# Fitting a minibinder to an HPt domain

The starting design is a 72-residue minibinder that lays four strands across the helices of its target, an HPt domain-containing protein from Bacteroidia.

Starting design: METIEEIMERLAEEAIEELGDADSYEIEITLKENFGFLLVTAYDEDGDEEAIFVALYSVKENEVDEFVILLN

Target: MLAEIKKQFYNDTLRELEGINGKLSAEELPVNEHAVIAEKIFTISHQISGTGPMLGFNSSSVLSRKLEKTFYHIRSGEREITPQLLWQTKRAIEAIIKAISEENSQKEF

Predicted starting complex, target first:
Amino acid sequence: MLAEIKKQFYNDTLRELEGINGKLSAEELPVNEHAVIAEKIFTISHQISGTGPMLGFNSSSVLSRKLEKTFYHIRSGEREITPQLLWQTKRAIEAIIKAISEENSQKEF
Amino acid sequence: METIEEIMERLAEEAIEELGDADSYEIEITLKENFGFLLVTAYDEDGDEEAIFVALYSVKENEVDEFVILLN
């Protein structure tokens, strides 16, 4: 029931985050892929920030909300994707992965 | 030796110094048996988030991973 929903959410979310992290680790991220990766980052960040707190993923959700806001501004054209932003985003995603993994191992009572 | 609480408080002080001349700050600390999580958000005078400081502390490894994200 809730534990099964949490397990499914965790597995799906981790898979998506690791996929994004892999693309951000590439030596070259082609400019024509920036919009696609930005949409993926926004989408997963929105999902974590919205659903995560209900399932006990509080720290990862708070950080995801910050990432969601950043990529909202990228989608609106208020901010551009730069090498610095990509590096900061990779660090944030790694931190979300760490936090969600620690939160997933939390005992449910 | 520092307790996890003392470590996280020191990291919060470092975060405020690192984030500089913000109008206000919001501090969130989460402590678990094996890790600490710190998030400090700096706000400008309009109430918009301008930067965050993130720190994760591993109890078992006694290591801190920390960084800043600029939001504006």

Binder residues Phe37, Val54, Leu56 and Phe67 cover a patch around target Ser59, Leu63, Ala92 and Ala95. On either side, binder Glu49 and Asp65 pair with positively charged target side chains. All structures here, and all judgments of whether a mutation helps, harms or preserves binding, come from computation rather than measurement.

Each candidate mutates the template, meaning the best binder design so far.

## Candidate 1

Binder Thr30 hydrogen-bonds to target Ser59, while Phe35 and Val54 rest against target Glu102 and Leu63, respectively. What follows from mutating threonine 30 to valine, phenylalanine 35 to leucine and valine 54 to glycine?

Prediction: The candidate ranks worse, with no reliable placement on the target. Losing a hydroxyl, losing a ring and putting flexible glycine in a strand could each contribute.

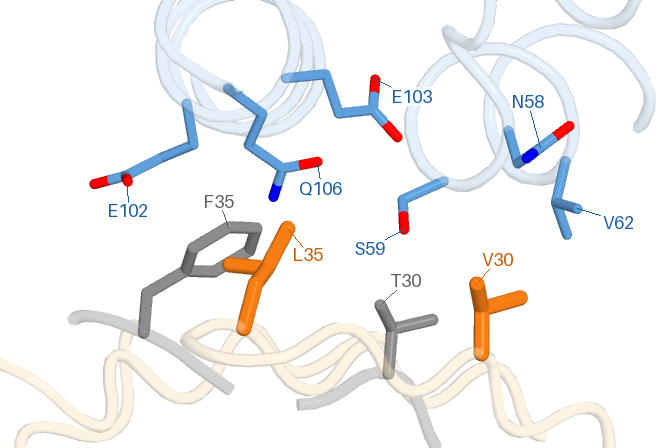
Phenylalanine 35 to leucine and threonine 30 to valine near target Ser59 and Glu102, with old side chains gray, new ones orange and target residues blue. These views use one predicted model apiece and draw its polar contacts as dashes; the description keeps to bonds found in a majority of the models.

## Candidate 2

Binder Leu39 grazes target Val62 and Lys66, Glu49 forms salt bridges with target Lys66 and Lys69, and Phe67 covers target Arg91, Ala92 and Ala95. How do leucine 39 to valine, glutamate 49 to isoleucine and phenylalanine 67 to arginine fare together?

Prediction: This is a poorer predicted binder, and its position is uncertain. Removing an acid near two lysines and adding positive charge beside target Arg91 are both plausible causes.

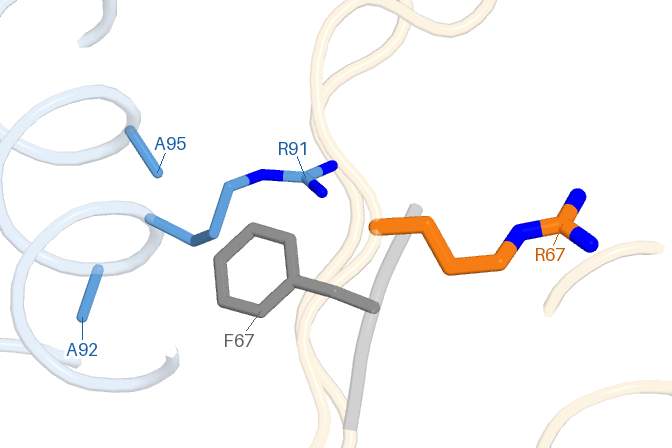
Phenylalanine 67 to arginine, beside target Arg91, Ala92 and Ala95.

## Candidate 3

Binder Phe35 meets target Glu102, Glu66 has a backbone hydrogen bond to target Arg91, and Ile69 just reaches target Gln88 and Ala92. What comes of phenylalanine 35 to tyrosine, glutamate 66 to serine and isoleucine 69 to leucine?

Prediction: The modelled interface improves greatly, and this becomes the template. Tyr35 and Ser66 keep the earlier contacts, while Leu69 settles against target Gln88. Binder Leu70 and Leu71 gain backbone hydrogen bonds to target Gln88 and Arg79, respectively. The fourth strand may sit more snugly, though no single mutation can take the credit.

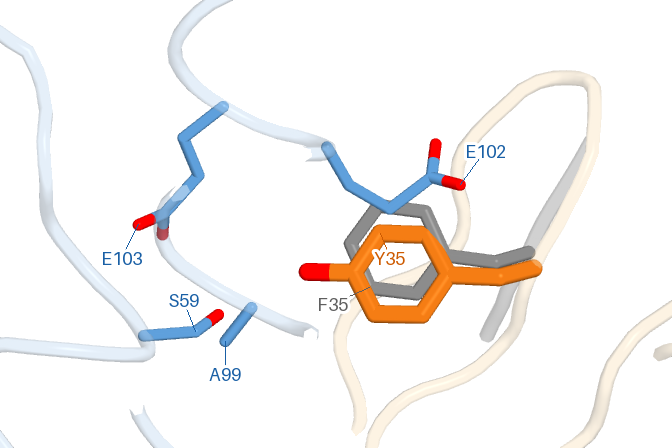
Phenylalanine 35 to tyrosine, with target Ser59, Ala99, Glu102 and Glu103.

## Candidate 4

Binder Leu69 now lies against target Gln88. What does leucine 69 to serine do?

Prediction: It ranks far worse, and no dependable bound arrangement emerges. Small, polar serine probably cannot supply the nonpolar bulk that seats this end of the strand.

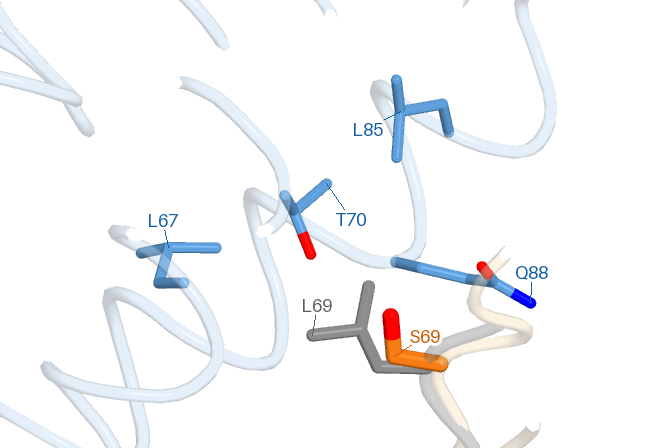
Leucine 69 to serine, overlaid on the template's pose near target Leu67, Leu85 and Gln88.

## Candidate 5

On the binder's third strand, Ile52 leans on target Lys66. What is the effect of isoleucine 52 to tryptophan?

Prediction: The modelled interface deteriorates sharply. Trp52 reaches target Leu63, Lys66 and Leu67, and binder Tyr35 gains hydrogen bonds to target Ser59 and Glu103. These added contacts do not explain the loss, though the bulky ring may disturb the surrounding fit.

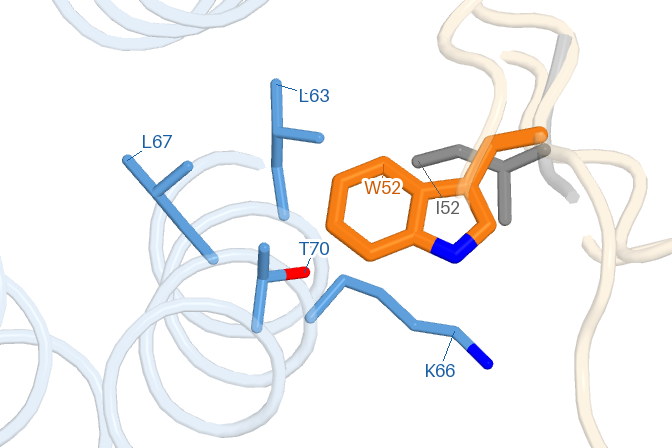
Isoleucine 52 to tryptophan, with target Leu63, Lys66, Leu67 and Thr70.

## Candidate 6

Binder Phe67 sits over target Arg91, Ala92 and Ala95. How does phenylalanine 67 to methionine compare?

Prediction: The result is a much poorer predicted binder that cannot be placed with confidence. The small alanines probably leave a shallow surface that a flat, rigid ring covers better than a flexible chain.

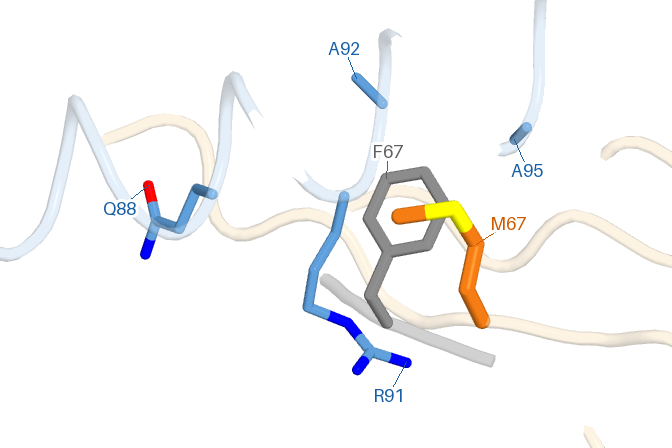
Phenylalanine 67 to methionine, facing target Gln88, Arg91, Ala92 and Ala95.

## Candidate 7

Binder Glu28 brushes target Val62, and Phe67 contacts target Arg91, Ala92 and Ala95. What happens with glutamate 28 to glutamine and phenylalanine 67 to tyrosine?

Prediction: The pair ranks far worse, leaving the binding geometry unresolved. Tyrosine's hydroxyl may be costly to bury against the alanines, although the mutation at 28 could also matter.

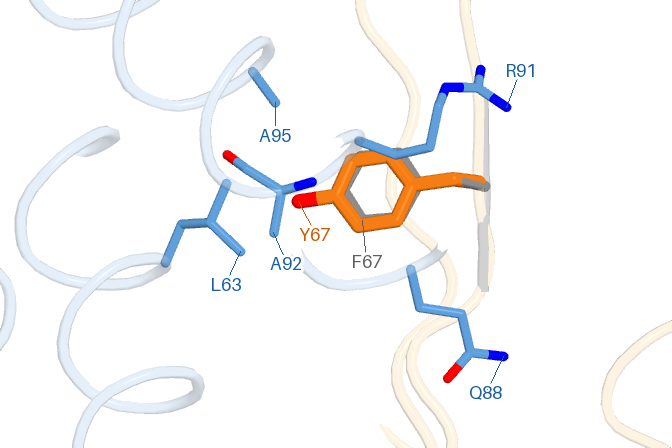
Phenylalanine 67 to tyrosine, overlaid on the template's pose near target Leu63, Arg91, Ala92 and Ala95.

## Candidate 8

Binder Glu49 pairs with target Lys66 and Lys69, Ile52 touches that same Lys66, and Val68 has a backbone hydrogen bond to target Gln88. Where do glutamate 49 to leucine, isoleucine 52 to phenylalanine and valine 68 to phenylalanine lead?

Prediction: The modelled interface deteriorates. Phe52 contacts target Leu63 and Lys66, but Leu49 loses the salt bridges and Phe68 the hydrogen bond. These losses may outweigh new links from binder Glu26 to target Lys66 and binder Asn34 to target Glu102.

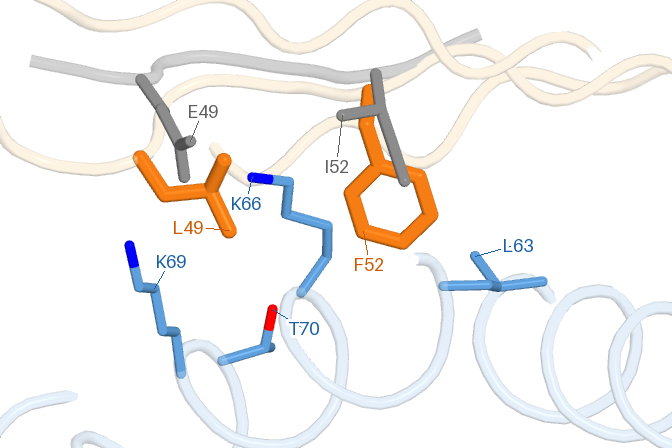
Glutamate 49 to leucine and isoleucine 52 to phenylalanine, near target Leu63, Lys66 and Lys69.

## Candidate 9

Binder Lys32 meets target Gln106, Glu49 bridges target Lys66 and Lys69, and Leu56 rests on target Ala95 and Lys98. What about lysine 32 to arginine, glutamate 49 to leucine and leucine 56 to isoleucine?

Prediction: This candidate ranks far worse and has no trustworthy pose. Removing the acid at 49 is again a suspect, but its effect is not isolated.

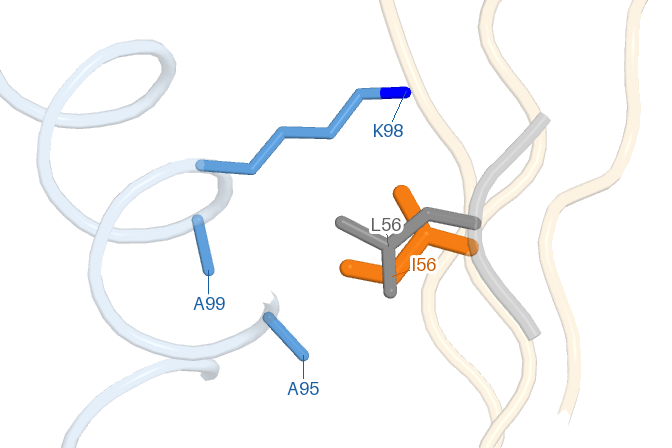
Leucine 56 to isoleucine, beside target Ala95, Lys98 and Ala99.

## Candidate 10

Binder Leu56 touches target Ala95 and Lys98. Backbone hydrogen bonds join Ser66 to target Arg91, and Leu70 to target Arg79 and Gln88. How do leucine 56 to phenylalanine, serine 66 to glutamate and leucine 70 to phenylalanine perform?

Prediction: They make a much poorer predicted binder. The backbone bonds persist, Phe70 adds packing against target Gln84 and Gln88, and Phe56 trades target Ala95 for Ala99. The contacts offer no clear explanation.

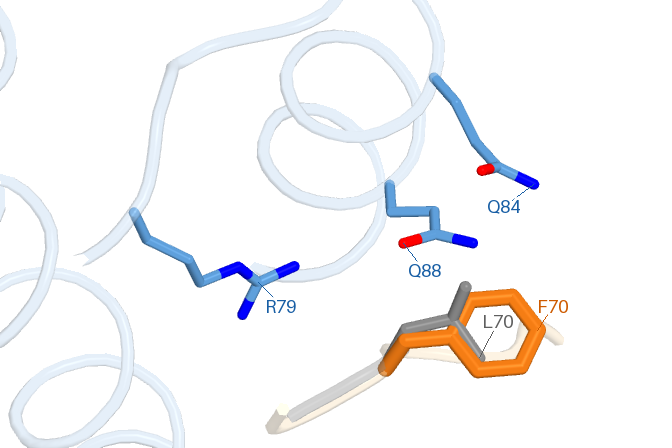
Leucine 70 to phenylalanine, with target Arg79, Gln84 and Gln88.

## Candidate 11

Binder Phe67 covers target Arg91, Ala92 and Ala95, while Leu70's backbone bonds to target Arg79 and Gln88. What results from phenylalanine 67 to isoleucine and leucine 70 to valine?

Prediction: The modelled interface deteriorates severely, with no convincing placement. Both new residues generally suit strands, so the missing ring is the likelier cause, as methionine at 67 also suggests.

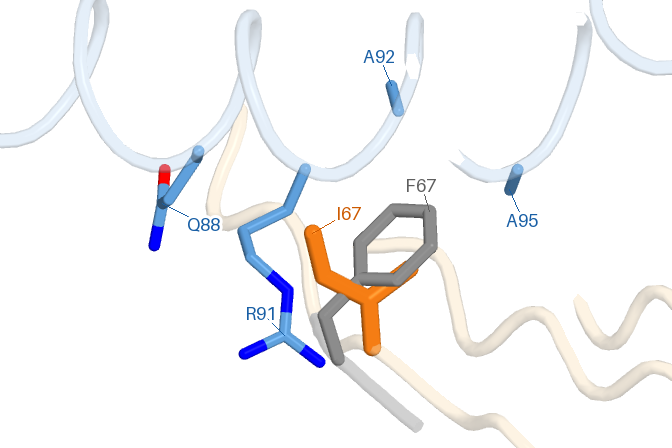
Phenylalanine 67 to isoleucine, near target Gln88, Arg91, Ala92 and Ala95.

## Candidate 12

Binder Leu70 holds target Arg79 and Gln88 through backbone hydrogen bonds. What does leucine 70 to glutamate change?

Prediction: The candidate ranks better and becomes the template. Glu70 retains both bonds and adds packing against target Gln88. An acid probably suits this polar patch, close to a positive arginine, better than a hydrophobic side chain.

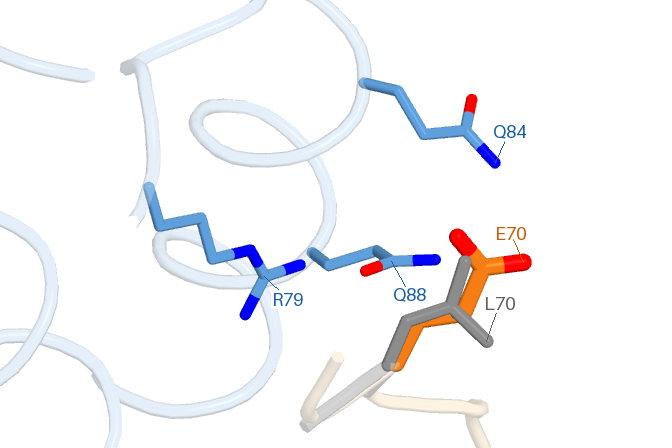
Leucine 70 to glutamate, among target Arg79, Gln84 and Gln88.

## Candidate 13

In the binder's tail, Leu71 lightly touches target Lys66, Thr70 and Arg79. How does leucine 71 to isoleucine fare?

Prediction: The ranking is essentially unchanged, so the template stays. Ile71 lies against target Lys66 and makes a backbone hydrogen bond to target Arg79. The two similar side chains seem interchangeable here.

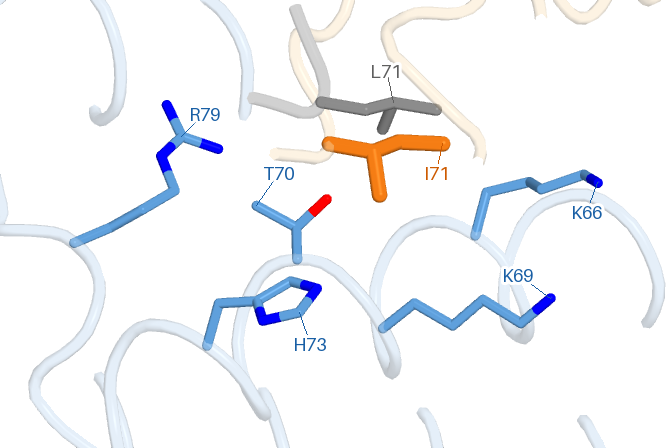
Leucine 71 to isoleucine, near target Lys66, Thr70 and Arg79.

## Candidate 14

Binder Tyr35 hydrogen-bonds to target Ser59 and touches target Glu102. Phe37 covers target Ser59 and Leu63, and Asp65 pairs with target Arg91 and Lys98. What follows tyrosine 35 to tryptophan, phenylalanine 37 to methionine and aspartate 65 to glutamine?

Prediction: Predicted binding holds about level, and the template is kept. Trp35 rests on target Ala99 and Glu102, while Met37 and Gln65 make only glancing contacts. Either the salt bridges at 65 are dispensable or other changes offset their loss.

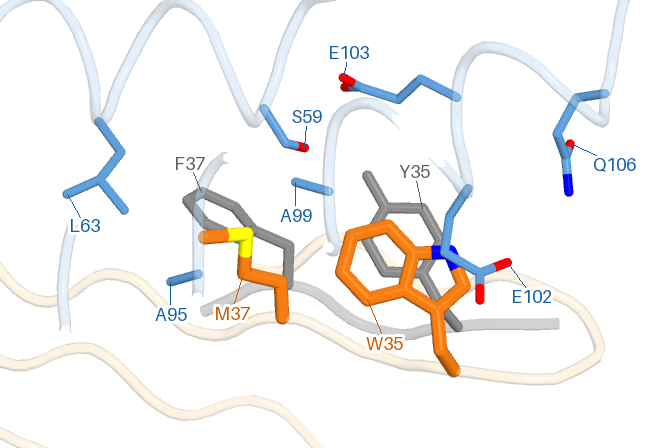
Tyrosine 35 to tryptophan and phenylalanine 37 to methionine, with target Ser59, Leu63, Ala99 and Glu102.

## Candidate 15

Binder Thr30 now only skims target Ser59, while Leu56 contacts target Ala95, Lys98 and Ala99. What do threonine 30 to tyrosine and leucine 56 to glutamine bring?

Prediction: This is a better predicted binder and the new template. Tyr30 spreads over target Asn58, Ser59 and Val62. Gln56 packs against target Ala95 and Lys98 and hydrogen-bonds to that alanine's backbone. Either gain may outweigh the lost salt bridge between binder Asp65 and target Lys98.

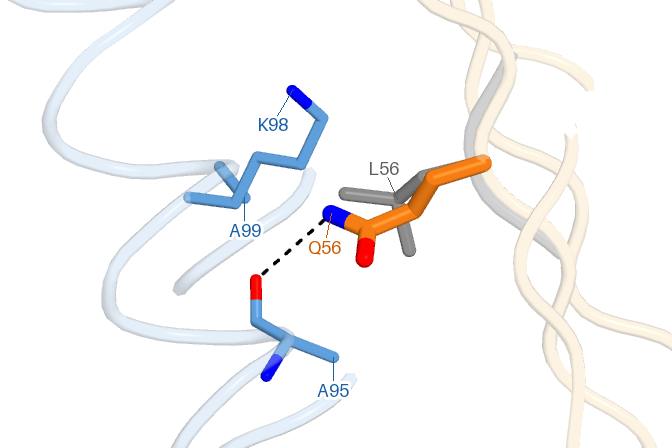
Leucine 56 to glutamine, beside target Ala95, Lys98 and Ala99.

## Candidate 16

Binder Glu49 pairs with target Lys66 and Lys69, Gln56 engages target Ala95 and Lys98, and Val68 grazes target Gln88. How do glutamate 49 to lysine, glutamine 56 to asparagine and valine 68 to isoleucine compare?

Prediction: Together they rank far worse. Lys49 loses the salt bridges, Asn56 keeps only target Lys98, and Ile68 stays marginal. Binder Ser66 also loses its bond to target Arg91. Charge repulsion at 49 and an amide too short to reach the helix backbone are plausible causes.

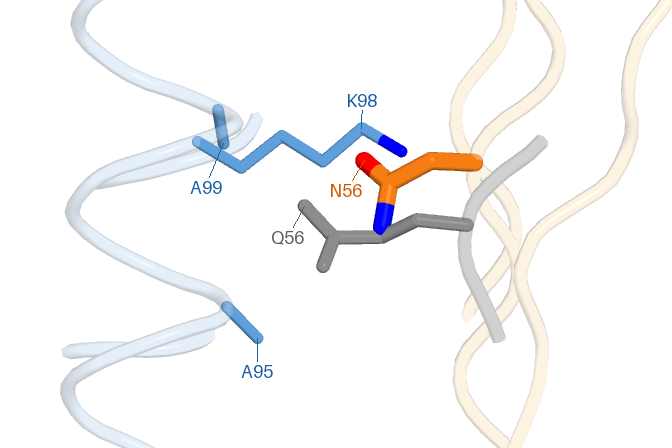
Glutamine 56 to asparagine, facing target Ala95, Lys98 and Ala99.

## Candidate 17

Binder Tyr30 covers target Asn58, Ser59 and Val62, and Phe37 meets target Ser59 and Leu63. What happens with tyrosine 30 to threonine and phenylalanine 37 to methionine?

Prediction: The candidate ranks about the same, leaving the template in place. Thr30 hydrogen-bonds to target Ser59, and Met37 reaches target Ala99. These contacts may substitute for those of the two rings.

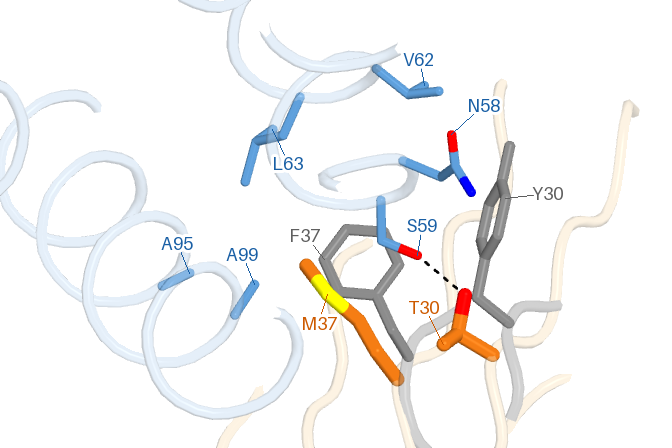
Phenylalanine 37 to methionine and tyrosine 30 to threonine, near target Ser59, Val62, Leu63 and Ala99.

## Candidate 18

Binder Leu71 has a backbone hydrogen bond to target Arg79, which binder Asn72 scarcely reaches. What is the effect of leucine 71 to tyrosine and asparagine 72 to arginine?

Prediction: The modelled interface deteriorates greatly. Tyr71 hydrogen-bonds to target Thr70, Arg72 finds no lasting partner, and binder Glu70 loses its bonds to target Arg79 and Gln84. Added bulk or positive charge may push the tail away from that arginine.

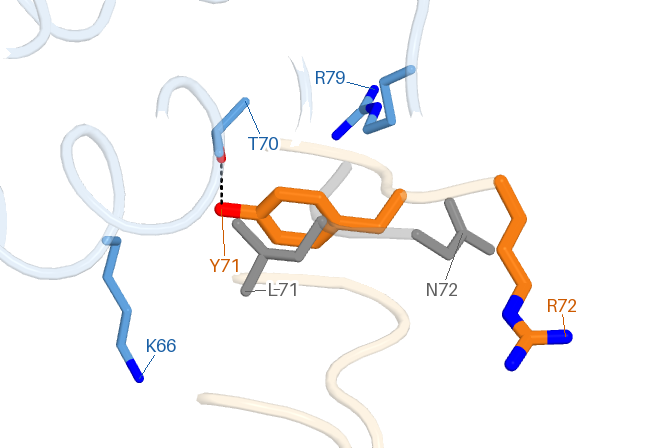
Leucine 71 to tyrosine and asparagine 72 to arginine, with target Lys66, Thr70 and Arg79.

## Candidate 19

Binder Glu28 brushes target Val62, Tyr30 spans target Asn58, Ser59 and Val62, and Phe37 touches target Ser59 and Leu63. What comes of glutamate 28 to phenylalanine, tyrosine 30 to threonine and phenylalanine 37 to methionine?

Prediction: The ranking hardly moves, and the template stands. Phe28 takes over the patch Tyr30 covered, Thr30 hydrogen-bonds to target Ser59, and Met37 contacts target Ser59 and Ala99. This region appears to accept several arrangements.

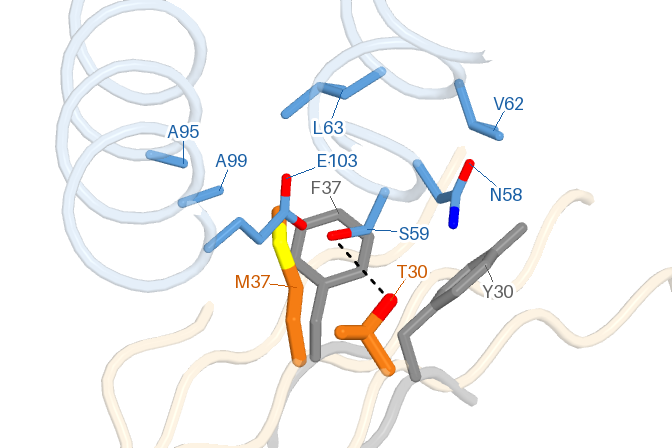
Phenylalanine 37 to methionine and tyrosine 30 to threonine, beside target Asn58, Ser59, Val62 and Ala99.

## What the target wants from a binder

The best design overall is candidate 15: METIEEIMERLAEEAIEELGDADSYEIEIYLKENYGFLLVTAYDEDGDEEAIFVAQYSVKENEVDSFVLELN

It carries Tyr35, Ser66 and Leu69 from candidate 3, Glu70 from candidate 12, and its own Tyr30 and Gln56. It ranks far better than the starting design, and its interface is predicted with confidence.

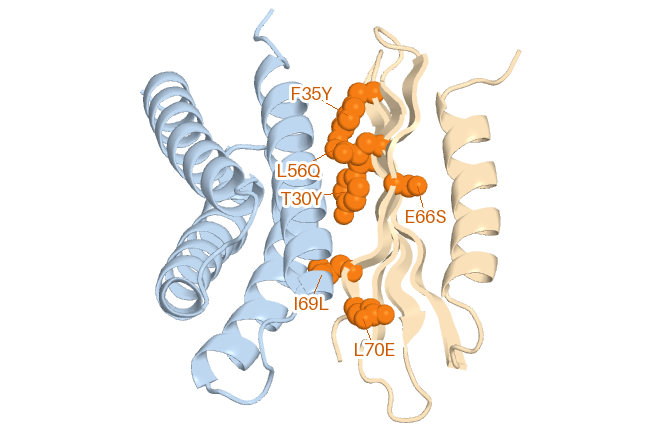
The whole final complex, with the target pale blue, the binder pale orange and side chains that differ from the start as orange spheres.

The predictions favor a firmly seated fourth strand. Single mutations give the clearest evidence: phenylalanine at binder position 67 over target Arg91, Ala92 and Ala95, leucine at 69 against target Gln88, and glutamate at 70 beside target Arg79, Gln84 and Gln88. Backbone hydrogen bonds from binder positions 66, 70 and 71 appear to secure this edge.

Nearby, they favor moderate hydrophobic side chains at binder positions 52 and 54, an acid at 49 facing target Lys66 and Lys69, an aromatic ring at 35 against target Glu102, and glutamine at 56 reaching the backbone of target Ala95. Except at 52, these preferences rest on combined mutations and are less certain. Binder positions 28, 30, 37 and 65 seem more tolerant.

The predictions argue against replacing binder Phe67, putting serine at 69 or putting tryptophan at 52. More tentatively, they disfavor removing the acid at 49 or making the tail bulky and positive. Extra contacts alone do not ensure better predicted binding, and a side chain's fit in size and polarity seems to matter more.